The binder covers a patch of strands on a DUF4440 domain-containing protein from Actinomycetes, along with a neighboring helix, several loops and the end of the chain. It is a nanobody, and both chains are numbered sequentially, not by an antibody scheme. Every structure and outcome here is computed, with no experiment behind it.

Target: MTFTPSDEDITSVLDWFARWDALCAERDLEALADMAMFPVNAVTDGSAESWDRERFLRDFGAALGDGGLELRSTRSPLFLSADLVFVVTDAEFGSGAEAGSMRYGDLLVRKDGRWLYQTMAQGGW

Starting nanobody: QVQLQESGGGLVQAGGSLRLSCAASGNTYVLLMMGWYRQAPGKEREFVAAIMLMPFKKYADSVKGRFTISRDNAKNTVYLQMNSLKPEDTAVYYCASKRDTYWGQGTQVTVSS

Computed backbone of the complex, before any changes:
Amino acid sequence: MTFTPSDEDITSVLDWFARWDALCAERDLEALADMAMFPVNAVTDGSAESWDRERFLRDFGAALGDGGLELRSTRSPLFLSADLVFVVTDAEFGSGAEAGSMRYGDLLVRKDGRWLYQTMAQGGW
Amino acid sequence: QVQLQESGGGLVQAGGSLRLSCAASGNTYVLLMMGWYRQAPGKEREFVAAIMLMPFKKYADSVKGRFTISRDNAKNTVYLQMNSLKPEDTAVYYCASKRDTYWGQGTQVTVSS
């Protein structure tokens, strides 16, 4: 049987991202790490790596920058099961002739009633 | 229009370090996907490192563990920290944006033995 998420299931994922985005803006790396299941996978074109907590705190923090970019993100959850969701984010930025967009994916796993970040996926390099 | 300007190249002894900078002007969103390439005389341009929005960093195998790419959004600048330099790292280093294939003019790095 195919799993069909409830409105509450969908809302729980979107609320998780709202919290994640807020913590990124605050640069609260320890709180972000507490929202992840380690190892976290980093997957891109032709490459895959697994990060432990120490590497996540170092490398995610270093790459996050000062958080000065304004992105307009739309999240589209695709539930693979009740406790496994792949989320596609369409991020838009800029305006007019310099407007652009990018797409990336995240895999979340629900464990003990909590969504945890497990895989980050971005391509196009 | 977007302009990319590299700086920080120079002559360094083997085992030394350099930090390259790539300053972007115009469209600040070009920093979302930025990379470094290098080209030695008589060779094809090769990938060195890239940094992306979902804070991935990607490195060529030949530089892993020695080079670090980073981004400072407030300064519209991407950096390449190059440590433990070897003579085979000698090349012109170019920064590039994934979007619209913008390229800088390059900065020379020469590593003497």
């Amino acid at each position: 049987m195919t799993f069909t998420p409830s409105d509450e299931d969908i809302t729980s994922v979107l609320d998780w991202f709202a919290r994640w985005d807020a913590l990124c803006a605050e640069r609260d790396l320890e709180a972000l790490a507490d929202m992840a299941m380690f190892p976290v996978n980093a997957v891109t074109d032709g490459s895959a790596e697994s990060w432990d907590r120490e590497r996540f705190l170092r490398d995610f923090g270093a790459a996050l920058g000062d958080g000065g970019l304004e992105l307009r993100s739309t999240r589209s959850p695709l539930f693979l099961s009740a406790d496994l969701v792949f989320v596609v984010t369409d991020a838009e930025f800029g305006s007019g002739a310099e407007a652009g967009s990018m797409r990336y994916g995240d895999l979340l796993v629900r464990k003990d009633g909590r969504w945890l970040y497990q895989t980050m996926a971005q391509g196009g390099w | 229009q977007v302009q990319l300007q590299e700086s920080g190249g120079g002559l360094v002894q083997a085992g030394g370090s350099l930090r390259l900078s790539c300053a972007a002007s115009g469209n600040t969103y070009v920093l979302l996907m930025m990379g470094w390439y290098r080209q030695a005389p008589g060779k094809e341009r090769e990938f060195v490192a890239a940094i992306m929005l979902m804070p991935f960093k990607k490195y060529a195998d030949s530089v892993k563990g020695r080079f670090t790419i980073s981004r400072d959004n407030a300064k519209n600048t991407v950096y390449l920290q190059m440590n433990s330099l070897k003579p085979e790292d000698t090349a012109v280093y170019y920064c590039a944006s994934k979007r619209d294939t913008y390229w800088g003019q390059g900065t020379q790095v020469t590593v003497s033995s």

Each design is made from the best one so far, called the parent, and all swaps are in the binder.

## Design 1: positions 32 and 33

Problem: What does L32Y/M33S do in CDR1?

Solution: The predicted effect is neutral, so the parent stays. Tyr32 keeps the leucine's contact with target Leu69 but loses Phe93. Methionine lay against target Met102, Gly124 and Trp125, while little Ser33 only grazes Trp125. These contacts seem dispensable here, unless the swaps offset each other.

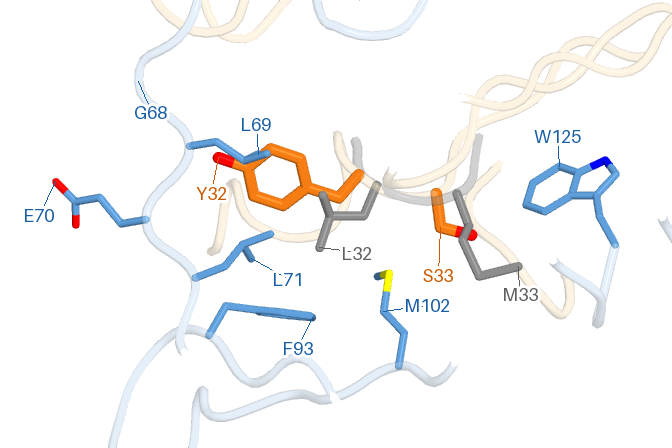
L32Y/M33S near target Leu69, Phe93, Met102 and Trp125, with old side chains gray, new ones orange and target residues blue. The close-ups each come from a single predicted structure, whose polar contacts are dashed; the text follows the consensus of the predictions, so the two can differ.

## Design 2: position 99

Problem: How does reversing a CDR3 charge with R99D fare?

Solution: Predicted binding is about the same, and the swap is dropped. Arginine touched target Phe93 and hydrogen-bonded to the backbone of target Ala99. Aspartate finds no lasting partner, suggesting that those contacts add little.

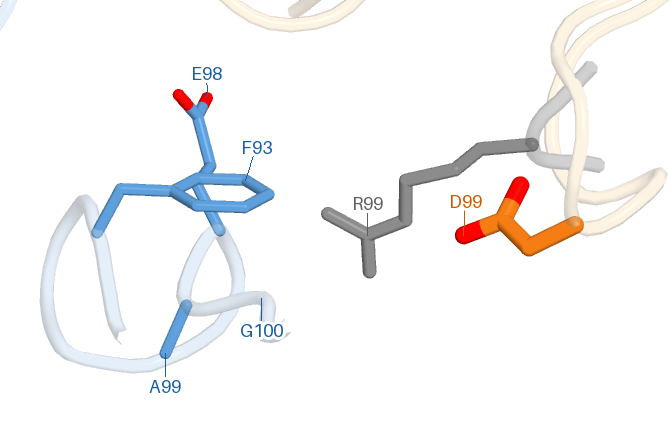
R99D beside target Phe93, Glu98 and Ala99.

## Design 3: position 56

Problem: F56N makes an aromatic CDR2 residue polar. What follows?

Solution: The modelled interface improves, making this the parent. Phenylalanine rested on target Ala42, Val43, Thr44 and Met120. Asn56 still touches Met120 and hydrogen-bonds to the backbones of Val43 and Met120. Its amide probably satisfies strand backbone groups that a ring can only cover.

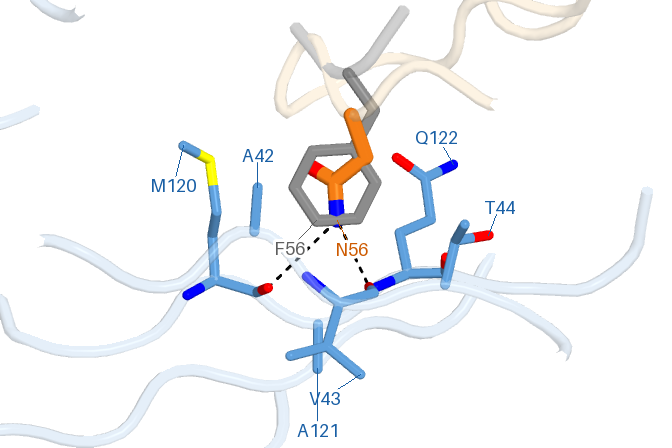
F56N among target Ala42, Val43, Thr44 and Met120.

## Design 4: positions 50 and 53

Problem: What comes of A50Y/L53T in CDR2?

Solution: Predicted binding is stronger, and both swaps carry forward. Alanine touched only target Trp125, whereas Tyr50 also reaches Thr44 and hydrogen-bonds to it. Thr53 gives up leucine's contact with target Tyr104 but keeps Met102 and the backbone bond to Gln122. Either swap could supply the gain.

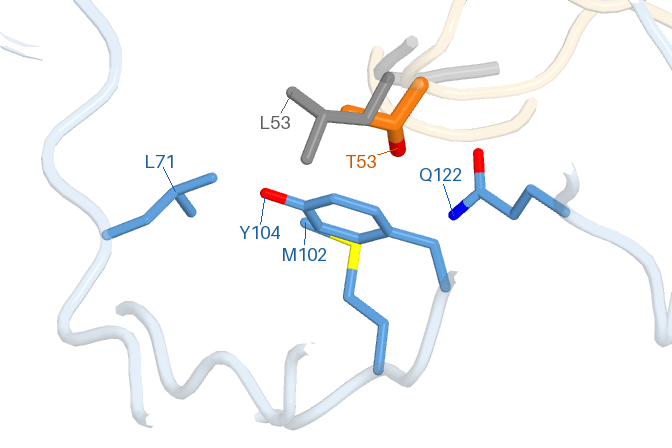
The L53T swap with target Met102, Tyr104 and Gln122.

## Design 5: position 28

Problem: Does the longer side chain of T28R matter in CDR1?

Solution: The modelled interface holds level, and the parent stands. Threonine only brushed target Leu69. Arg28 lies against it and hydrogen-bonds to the Gly68 backbone, but pinning a flexible side chain may cost as much as it earns.

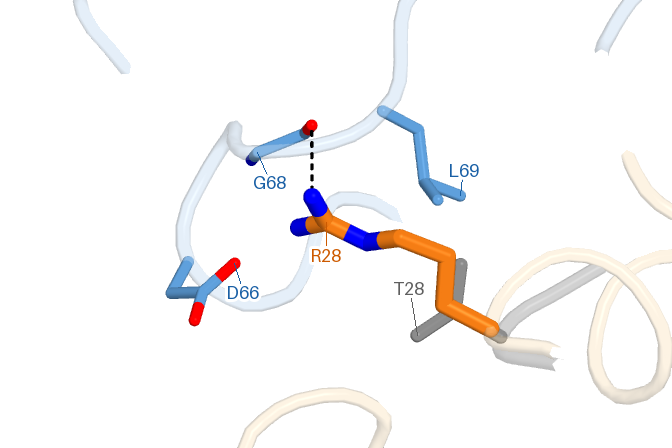
T28R near target Gly68 and Leu69.

## Design 6: position 53

Problem: What happens when T53I removes a CDR2 hydroxyl?

Solution: The predicted effect is strongly negative, so threonine stays. Both residues touch target Met102 and bond through their backbone to Gln122, leaving the drop largely unexplained. Leucine served here earlier, so hydrophobicity alone is an unlikely cause.

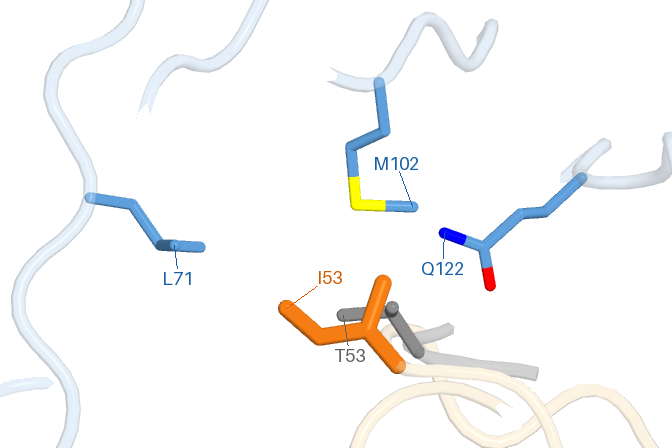
T53I with target Leu71, Met102 and Gln122.

## Design 7: position 33

Problem: How does the conservative CDR1 swap M33L turn out?

Solution: Predicted binding is much weaker, and methionine remains. Both side chains lie against target Trp125, but binder Asn56 loses its bond to the target's Met120 backbone. Leucine's shape may disturb CDR2 indirectly, though the local contacts do not show how.

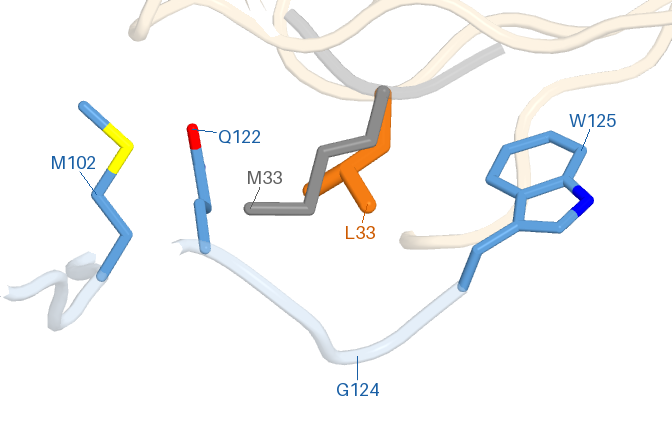
M33L near target Met102, Gly124 and Trp125.

## Design 8: positions 32 and 35

Problem: What is the effect of L32Y/G35S in CDR1?

Solution: The modelled interface deteriorates sharply, with no reliable placement of the binder, and the pair is discarded. In the parent, Leu32 meets target Leu69 and Phe93, and Gly35 skims Trp125. Tyr32 was tolerated in design 1, which casts suspicion on Ser35, although the surrounding sequence differs.

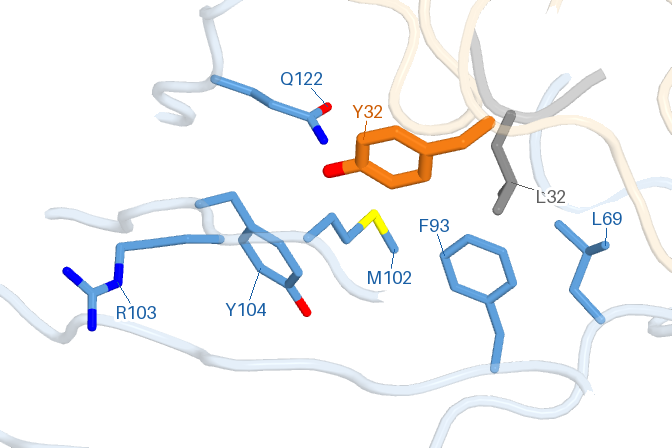
L32Y near target Leu69 and Phe93, with the variant laid onto the parent's pose.

## Design 9: position 52

Problem: M52H puts a ring into CDR2. With what result?

Solution: The predicted effect is heavily negative, and the parent is kept. Methionine fits against target Gln122, Gly123 and Trp125, while the histidine variant has no trustworthy pose. A rigid, polar ring probably cannot follow this surface as a flexible chain does.

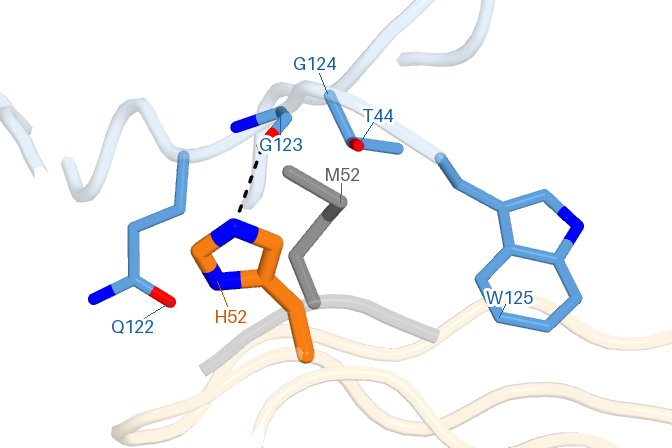
M52H beside target Gln122, Gly123 and Trp125.

## Design 10: positions 32 and 58

Problem: What does L32V/K58N do across CDR1 and CDR2?

Solution: Predicted binding is far weaker, so neither swap is retained. Val32 keeps target Leu69 and Phe93 and adds Met102. Asn58 bonds to target Ser47 but lacks lysine's bond to the Asp45 backbone, and binder Asn56 loses its Met120 bond. Those losses could explain the drop, but neither swap is tested alone.

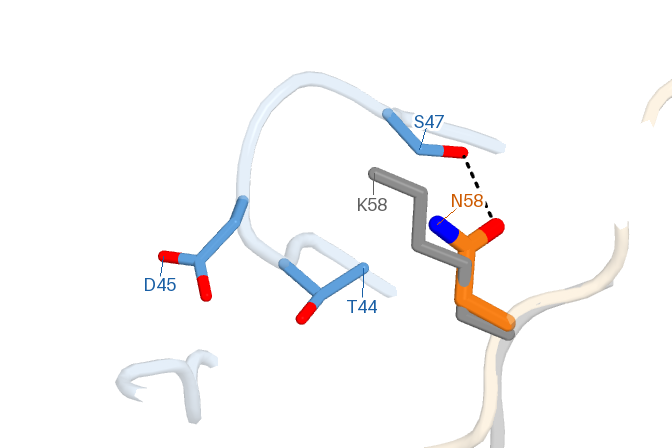
K58N near target Thr44, Asp45 and Ser47, with the old binder laid onto the new pose.

## Design 11: position 29

Problem: How does enlarging a CDR1 ring with Y29W fare?

Solution: The modelled interface deteriorates, and tyrosine stays. Trp29 still covers target Phe93 and Gly94, but loses Leu69 and tyrosine's hydrogen bond to the Glu70 backbone. The bulkier ring may fit less well between these loops.

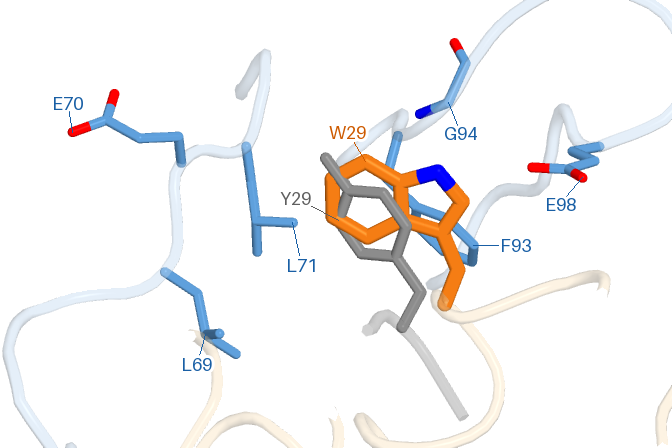
Y29W among target Leu69, Glu70, Phe93 and Gly94.

## Design 12: position 34

Problem: What follows from trimming a CDR1 side chain with M34A?

Solution: The predicted effect is positive, giving a new parent. Both residues only graze target Trp125, so direct contacts do not explain the gain. This position usually faces a nanobody's core, and alanine may let the loops settle differently.

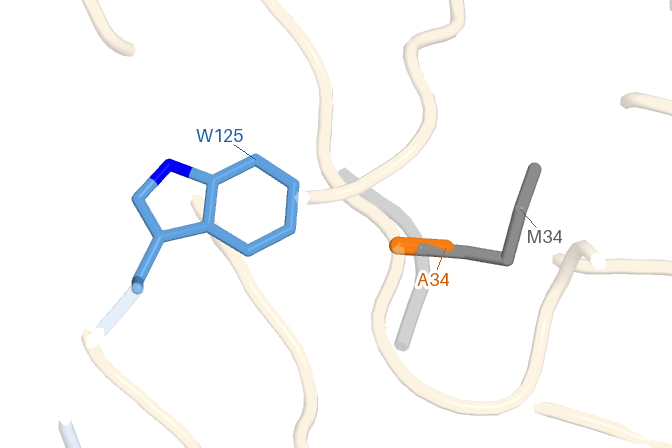
M34A with target Trp125.

## Design 13: positions 32 and 35

Problem: What does the polar CDR1 pair L32H/G35D do?

Solution: Predicted binding is much weaker, and the parent stands. No dependable pose emerges to replace the one with Leu32 on target Leu69 and Phe93 and Gly35 near Trp125. As in design 8, there may be no room for a side chain at 35, but His32 could share the blame.

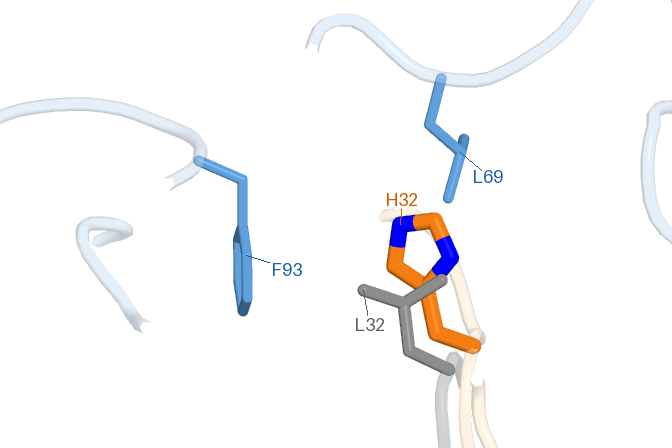
L32H near target Leu69 and Phe93, with the variant laid onto the parent's pose.

## Design 14: positions 54 and 57

Problem: How does CDR2 respond to M54Q/K57P?

Solution: The modelled interface improves, and both swaps join the parent. Gln54 keeps methionine's contacts with target Tyr104, Met120 and Gln122, adding hydrogen bonds to Asp106 and the backbones of Gly105, Ala121 and Gln122. Lysine formed a salt bridge with target Asp59 but sat near positively charged Arg55. Pro57 instead rests on target Trp51 and Ala63 and may stiffen the loop. The two contributions cannot be separated.

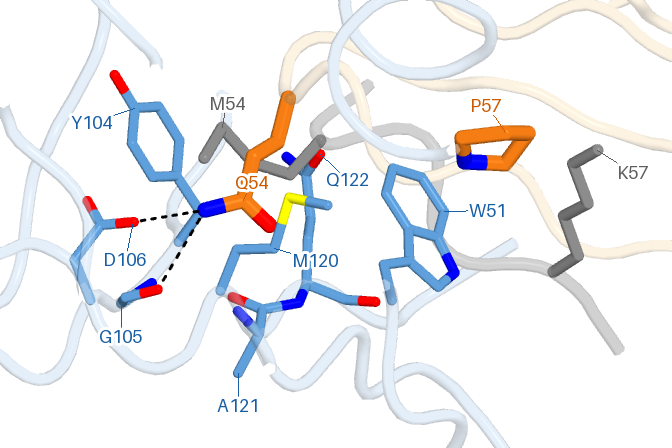
M54Q/K57P with target Trp51, Tyr104, Gly105, Asp106, Met120, Ala121 and Gln122.

## Design 15: position 33

Problem: What does M33I do in CDR1?

Solution: Predicted binding is essentially unchanged, so methionine is kept. Isoleucine preserves its contacts with target Met102 and Trp125. Leucine's poor showing in an earlier parent therefore cannot be put down simply to branching.

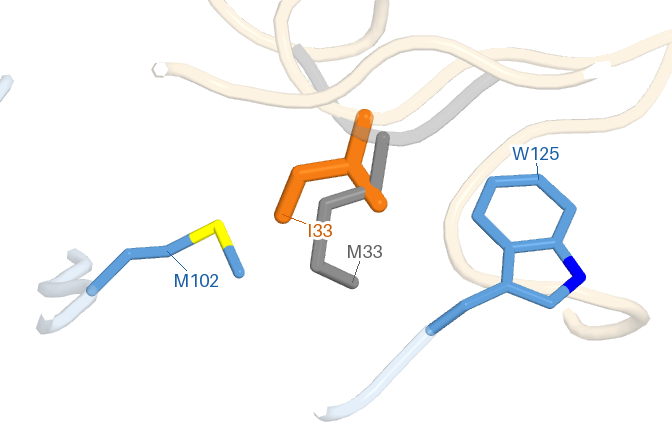
M33I against target Met102 and Trp125.

## Design 16: positions 56 and 58

Problem: What comes of N56E/K58Y in CDR2?

Solution: The predicted effect is severely negative, and the pair is dropped. Asn56 bonded to the target backbone at Val43 and Met120, and Lys58 at Asp45. Neither replacement holds a contact, the binder shifts, and its Gln54 loses its bond to target Asp106. Glutamate cannot donate hydrogen bonds as asparagine does, and the added negative charge may suit this acidic neighborhood poorly.

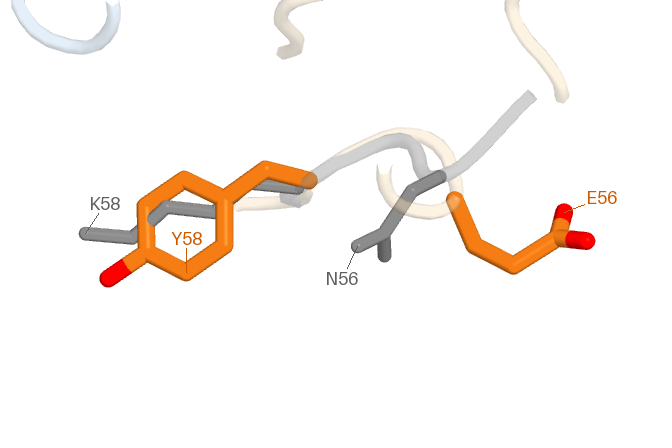
N56E/K58Y with the old binder laid onto the new pose and no target residue close enough to draw.

## Design 17: positions 29 and 32

Problem: How does Y29L/L32I fare in CDR1?

Solution: The modelled interface is about as good as before, and the parent remains. Tyrosine lay against target Leu69, Phe93, Gly94 and Glu98, while Leu29 only skims the last three. Ile32 keeps Leu69 and Phe93. New bonds from binder Asn73 and Ala74 to target Asp66 may offset the losses.

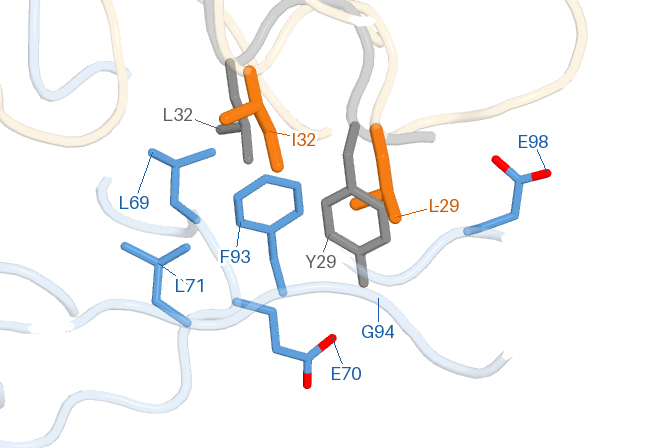
Y29L/L32I near target Leu69, Phe93, Gly94 and Glu98.

## What the target asks of a binder

Design 14 is the best overall. It carries M34A/A50Y/L53T/M54Q/F56N/K57P, and its confidently modelled interface is far better than the starting one.

Final nanobody: QVQLQESGGGLVQAGGSLRLSCAASGNTYVLLMAGWYRQAPGKEREFVAYIMTQPNPKYADSVKGRFTISRDNAKNTVYLQMNSLKPEDTAVYYCASKRDTYWGQGTQVTVSS

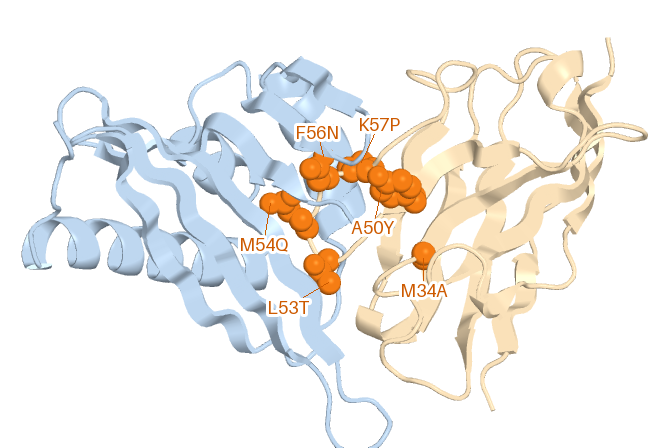
The whole final complex, with the target pale blue, the binder pale orange and the side chains that differ from the start as orange spheres.

The predictions favor an interface carried by CDR2, with amides that hydrogen-bond to the target's strands: Asn56 to Val43 and Met120, and Gln54 to Gly105, Asp106, Ala121 and Gln122. Around these, they favor binder Tyr50 between target Thr44 and Trp125, flexible Met52 along the chain's end, small Thr53 at Gln122, Pro57 against Trp51 and Ala63, and Lys58 reaching Asp45. The support for Tyr50, Gln54, Pro57 and Lys58 comes only from paired swaps.

In CDR1, the predictions favor nonpolar contact from binder positions 29 and 32 with target Leu69 and Phe93, methionine or isoleucine at 33, and alanine at 34. Extra contacts at 28 bring no predicted gain, and losing those at 99 has no clear cost. The swaps to avoid on this evidence are Y29W, M33L, M52H and T53I, along with, less certainly, any that replace Gly35, Asn56 or Lys58.